# Nanobody mutations against a tetratricopeptide repeat protein

The target was a tetratricopeptide repeat protein from the Bacteroidota/Chlorobiota group, or possibly one domain of it.

Target sequence: MQNTRLEQLKQYLLNEPDDSFLKYAIATEYIKLDQLDEALNYFTELVTTDENYVGTYYHLGKLYEKLSKKDDAEATYKKGLMIARKAGKMHAAAELQQALNSVLGLDYEDD

Starting nanobody, numbered sequentially like the target: DVQLVESGGGLVQPGGSLRLSCAASESILSTIRFAWYRQGPGEQRELVAVIFITGVALYADSVKGRFTISRDNAKNMVYLLMSNLRPEDTAVYYCNRVTTGPWGQGTQVTVSS

Computed backbone of the complex, before any changes:
């Protein structure tokens, strides 16, 4: 069975192999399909080619949590937080901080 | 200065197979992607296949299912395995890193009965 959206995105990426959004979009489609190893491959390509693409880090961190790789998730959120703050992307930074706190167990009420 | 040298082309009958090679003069461990391009007579150069650093490969619709791109980082080689070749696959084939760099001489593939 042909997946039309995923195959369309892949054809777009073939024609624009440096496009960070396309790698991101393909990776998130694979997450929706529960094909987590494929998603990880595309996020790895994205981080390798454009570490300043802030959108990567929240989803990659969540992917690592799904894979039971808590240490990798923590490292990913920390890196994303640094990148988001440096870029002045405060909404992304807040989202990443919340995700980091959650993975570290720091979101209980008497905090 | 990184050199990429294409080889393995030749004359083949329709339905035949060839494996093209792309030899790099330096280590390719950190090269984020390679691509094969082709240019037929009177045509513009077109992208045929891309392989990324993780081994993920993408193909033009015209060659999907018939061509396989691969990389061997230990040997500093990129390959294009072409099967079920057709006359319209006749072209000079080039290996490149996609984003920059001069084109090599290429390797001629001719599919003719």

All structures and binding outcomes reported here were computed, and none was measured.

## F52N

In the presence of F52N, predicted binding was greatly diminished relative to the starting nanobody, which remained the template (the best design so far). F52, in CDR2, had rested against target L13, P17 and E45, whereas the mutant could not be placed reliably. A small, polar asparagine probably made a poor substitute on this partly hydrophobic patch.

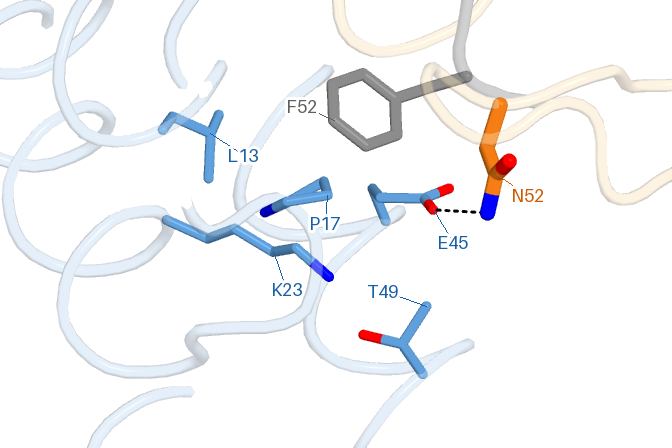
F52N near target L13, P17 and E45, with the old side chain in gray, the new one in orange and target residues in blue. Here and below, any dashes link polar atoms that lie close in one sampled model; a bond that most other predictions lack is treated as absent in the text.

## I53Y and Y59L

In the I53Y/Y59L mutant, modelled binding was about as strong as in the template, and neither CDR2 mutation was kept. Y53 preserved the backbone hydrogen bond to target E45 but lost isoleucine's contact with target T48. L59 only grazed target Q11 and L14, without the earlier backbone hydrogen bond to Q11, and binder T54 lost a hydrogen bond to target E45. These losses did not explain the unchanged outcome.

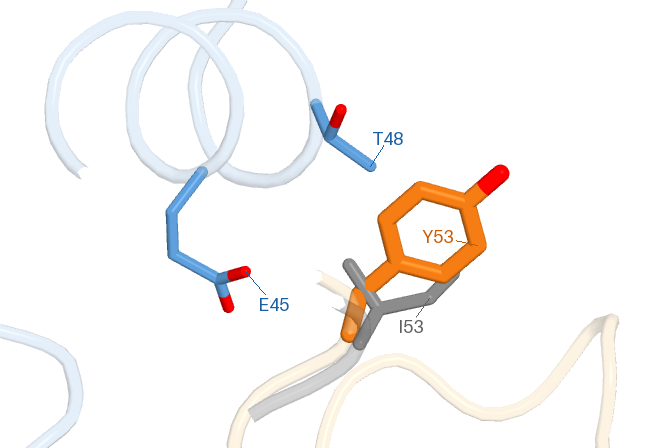
I53Y with target E45 and T48.

## F52W and Y59R

Owing to F52W and Y59R together, the complex was predicted to weaken, and both were discarded. No dependable binding mode emerged to compare with F52's packing or Y59's backbone hydrogen bond to target Q11. Tryptophan may have been too bulky, but its effect could not be separated from that of arginine.

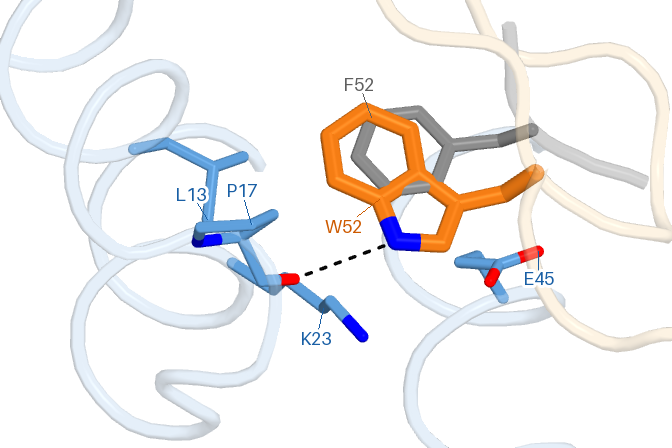
F52W with target L13, P17, K23 and E45.

## V98I

Following V98I, predicted binding was essentially unaltered, and valine was retained. V98, in CDR3, had touched target P17, while the larger isoleucine made no consistent contact, suggesting that this interaction contributed little.

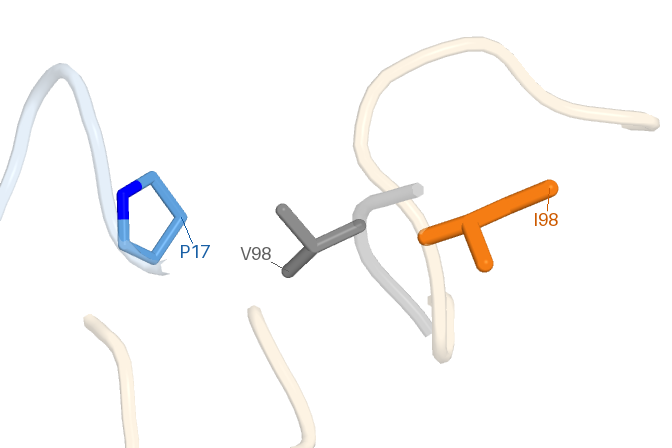
V98I beside target P17.

## V56I

V56I was classed as affinity-enhancing in the predictions and entered the template. Both side chains at this CDR2 position lay against target N41 and Y42. With the partners unchanged, the contacts gave no clear explanation, although the added carbon may have fitted more closely against the tyrosine ring.

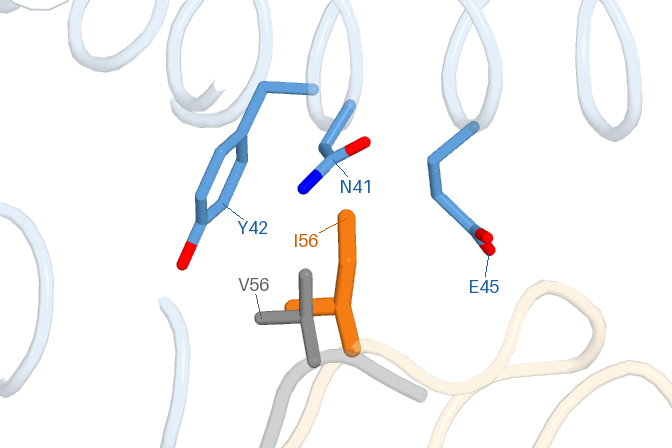
V56I with target N41, Y42 and E45.

## L58I

L58I had no appreciable effect on predicted binding and was not adopted. L58, in CDR2, had contacted target K10, L13 and L14. Isoleucine kept the leucine contacts but lost K10, while binder framework residue D61 gained packing against target Q11. An aliphatic side chain of the same size apparently served this hydrophobic patch equally well.

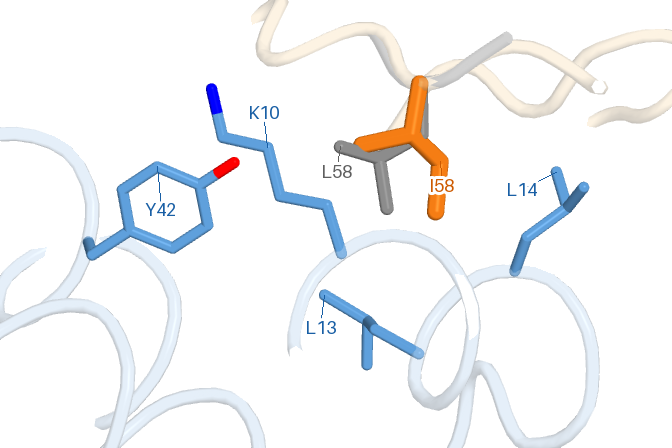
L58I with target K10, L13 and L14.

## L58Y

In the presence of L58Y, predicted binding fell sharply, so leucine stayed. The mutant had no well-defined position on the target. Tyrosine's rigid ring and polar hydroxyl may have been hard to accommodate where leucine had met target K10, L13 and L14.

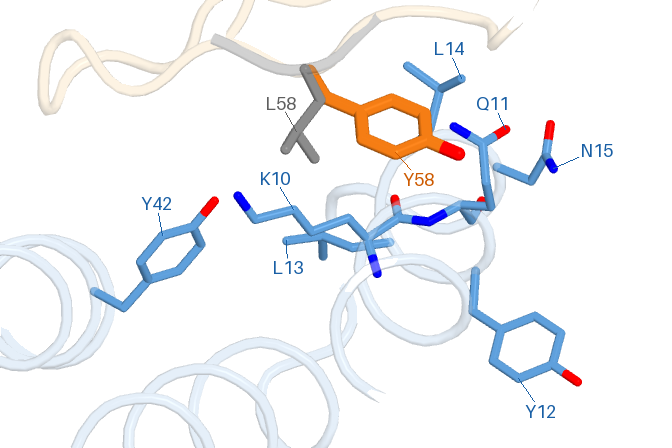
L58Y, overlaid on the earlier design's pose, near target K10, L13, L14 and Y42.

## F52L

In the F52L mutant, modelled binding was stronger than in the template, and the mutation was carried forward. Phenylalanine had touched target L13, P17, K23 and E45, but leucine touched only E45, and binder I32 lost its contact with target T49. The contacts therefore did not account for the gain. A smaller, still hydrophobic side chain may have let CDR2 settle more comfortably.

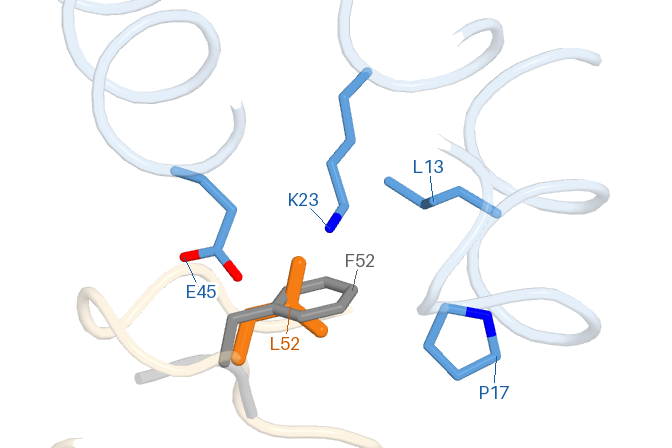
F52L with target L13, P17, K23 and E45.

## L52I

Owing to L52I, the modelled complex weakened greatly, and the template was unchanged. Leucine had leaned on target E45, whereas its isomer yielded no credible arrangement of the complex. Hydrophobicity alone thus seemed insufficient, and isoleucine's branch next to the backbone may have been the wrong shape.

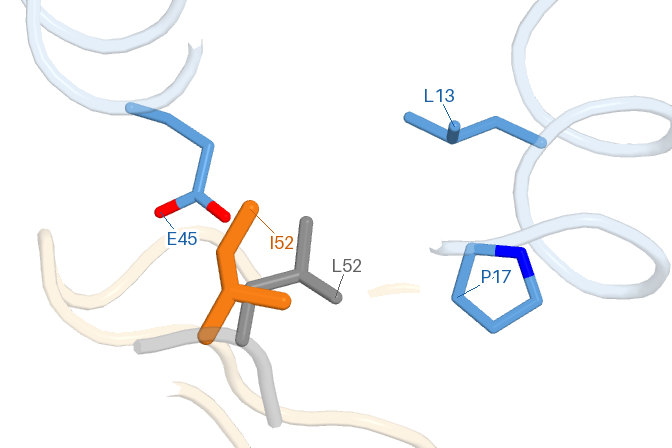
L52I with target L13, P17 and E45.

## L58F

Following L58F, predicted binding was strongly reduced, and the mutation was dropped. The ring kept leucine's contacts with target K10, L13 and L14 and also reached target Y42. Elsewhere, binder I53 gained contact with target T48, and binder V98 lost target P17, hinting at a shifted fit. Since phenylalanine fared poorly without a hydroxyl, ring size or shape was the likelier problem for both aromatic residues.

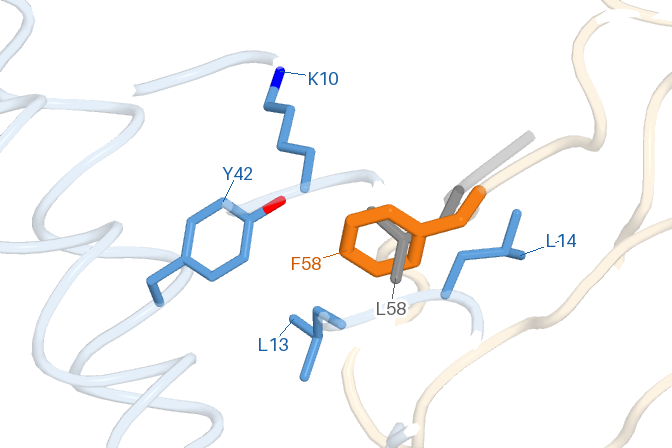
L58F with target K10, L13, L14 and Y42.

## L52R

L52R was classed as strongly affinity-reducing in the predictions and was rejected. Arginine might in principle have paired with target E45, which leucine had contacted, but no reliable complex was obtained. A long, charged side chain probably suited the neighboring hydrophobic surface poorly, and target K23 may have repelled it.

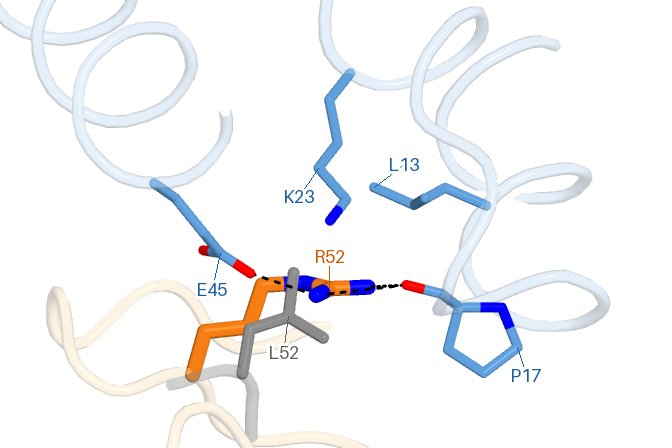
L52R with target L13, P17, K23 and E45.

## R33Y

R33Y improved predicted binding and joined the template. R33, in CDR1, had formed a salt bridge with target D18, but in the starting model it also lay near the like charge of target K23. Tyrosine lay against target P17 and D18 and made hydrogen bonds to D18, K23 and the backbone of P17. Its neutral ring and hydroxyl, which can both donate and accept hydrogen bonds, appeared better suited to this site of mixed charge.

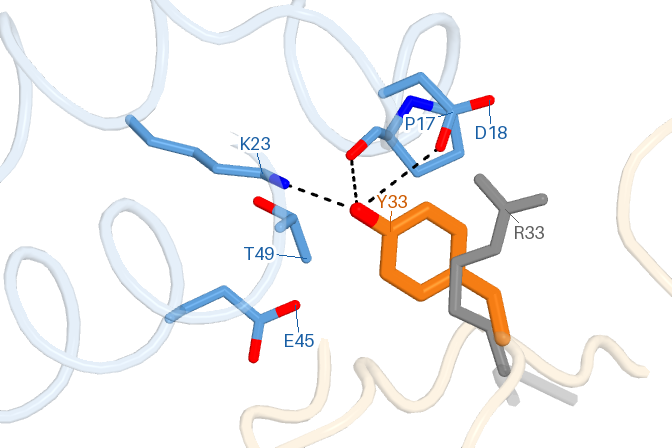
R33Y with target P17, D18 and K23.

## T100D

In the presence of T100D, predicted binding appeared unaffected, and threonine was kept. Neither side chain at this CDR3 position engaged the target persistently, so the new negative charge presumably had little to attract or repel.

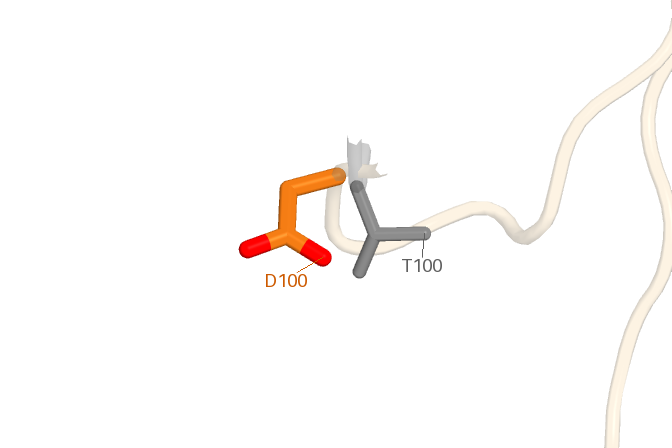
T100D, with no target residue close enough to be drawn.

## I56L

In the I56L mutant, modelled binding roughly matched that of the template, which kept isoleucine. Both isomers contacted target N41, Y42 and E45. Unlike binder position 52, this site seemed indifferent to where the side chain branched.

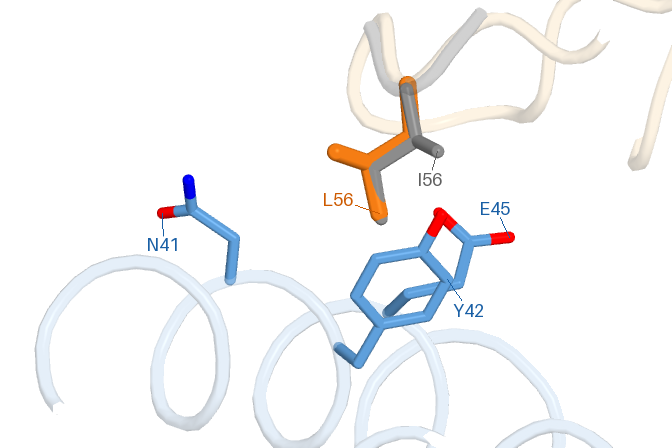
I56L with target N41, Y42 and E45.

## Y59G and T99P

Owing to Y59G and T99P together, the complex was predicted to strengthen, and both were adopted. G59 kept the backbone hydrogen bond to target Q11, which required no side chain, and binder D61 gained a backbone hydrogen bond and packing with the same residue. CDR3 position 99 had no lasting target contact before or after. Glycine may have allowed a closer approach to Q11, or proline may have stiffened CDR3, but neither was tested alone.

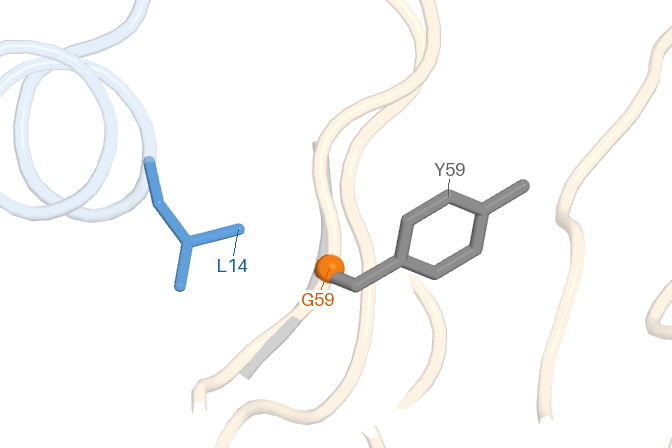
Y59G near target L14.

## Y33L and I53V

Following Y33L and I53V, predicted binding was greatly reduced, and neither was kept. L33 still touched target P17 but lost all of tyrosine's hydrogen bonds and its packing with target D18. V53, like isoleucine, contacted target T49 and made a backbone hydrogen bond to target E45. Binder L52 lost a contact it had acquired with target P17, and binder D61 lost a hydrogen bond to target Q11. The contacts pointed toward Y33L, although the pair did not isolate it.

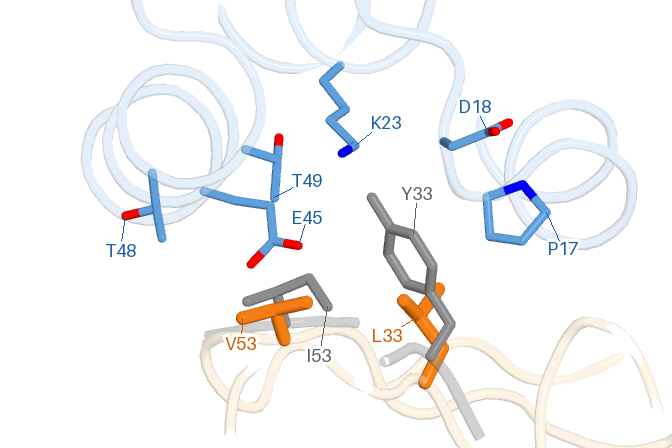
Y33L and I53V with target P17, D18, K23, E45 and T49.

## Y33N

Y33N was classed as strongly affinity-reducing in the predictions, so tyrosine remained. The mutant's placement on the target was uncertain. Asparagine can form hydrogen bonds, but it was probably too short to reproduce tyrosine's reach to target D18 and K23 or its cover of target P17.

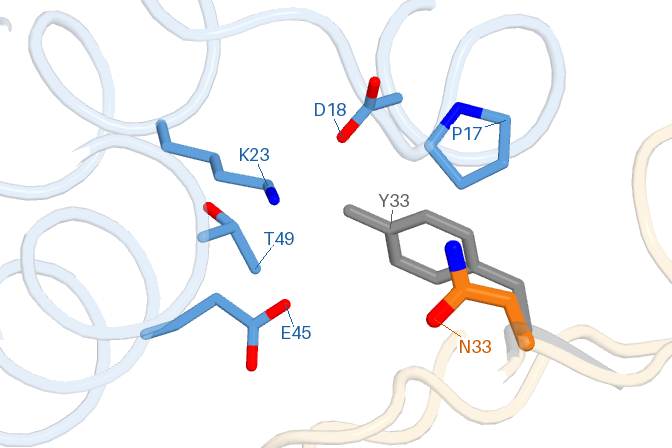
Y33N, overlaid on the earlier design's pose, near target P17, D18 and K23.

## Y33F

Y33F greatly weakened predicted binding and was discarded. Removing only the hydroxyl left the ring against target P17 but abolished its hydrogen bonds and its contact with target D18. Binder D61 also lost its hydrogen bonds to target Q11, and binder I53 moved from target T49 to T48. This comparison suggested that the hydroxyl was central to tyrosine's advantage.

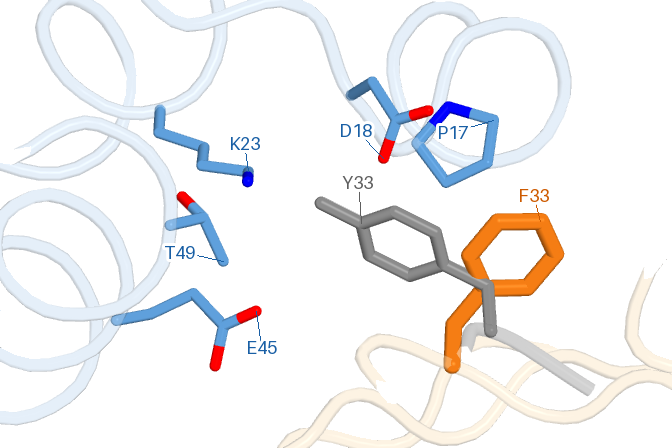
Y33F with target P17, D18 and K23.

## Y33E and L58Y

In the presence of Y33E and L58Y, predicted binding was severely diminished, and the template stood. No trustworthy binding mode was found. Glutamate removed tyrosine's ring and may have been repelled by target D18, but L58Y alone had already caused a large predicted loss, so the contribution of Y33E was unresolved.

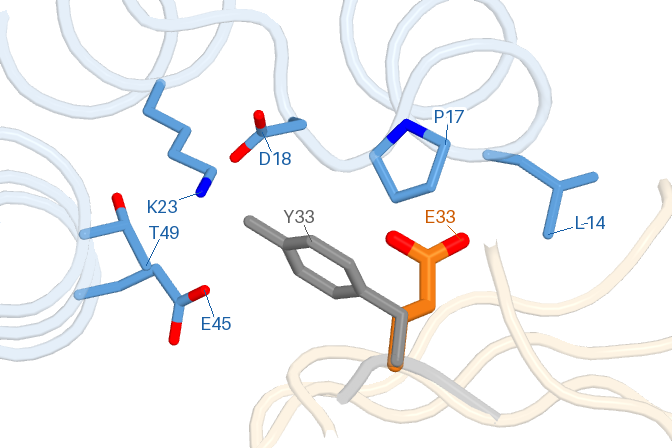
Y33E, overlaid on the earlier design's pose, near target P17, D18 and K23.

## Final design

The best design carried R33Y, F52L, V56I, Y59G and T99P. Its predicted binding was far stronger than that of the starting nanobody, and its interface was modelled with confidence.

Final sequence: DVQLVESGGGLVQPGGSLRLSCAASESILSTIYFAWYRQGPGEQRELVAVILITGIALGADSVKGRFTISRDNAKNMVYLLMSNLRPEDTAVYYCNRVPTGPWGQGTQVTVSS

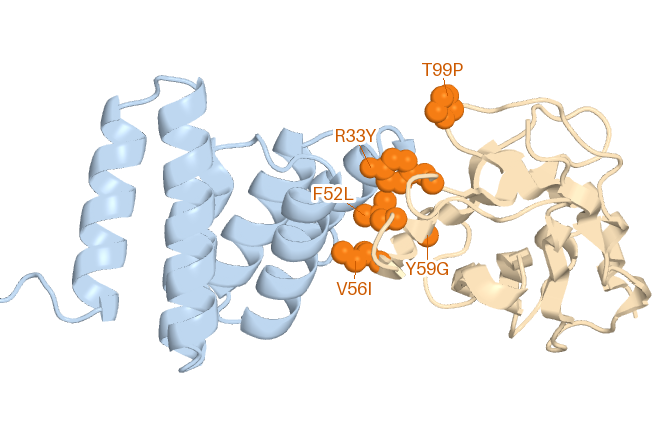
The whole final complex, with the target in pale blue, the binder in pale orange and the side chains that differ from the start as orange spheres.

## What the predictions favored

The predictions favored tyrosine at binder position 33, where its ring covered target P17 and its hydroxyl apparently linked the P17–D18 loop to target K23. Arginine was less effective, and phenylalanine and asparagine fared much worse than tyrosine.

CDR2 carried most of the remaining interface, and the predictions favored medium-sized aliphatic side chains there. Binder position 52, against target P17 and E45, did best with leucine. Position 56, against target N41, Y42 and E45, preferred isoleucine to valine and accepted leucine. Position 58 accepted leucine or isoleucine against target L13 and L14, with binder L47 and V50 also contacting L14.

Hydrogen bonds tied binder I53 and T54 to target E45, and binder G59 and D61 to target Q11. Several involved the backbone, and glycine at binder position 59 was favored only as tested, together with P99. CDR3 made little direct contact.

The clearest changes to avoid, according to the predictions, were losing the tyrosine hydroxyl at binder position 33, placing asparagine, arginine or isoleucine at 52, and placing phenylalanine or tyrosine at 58.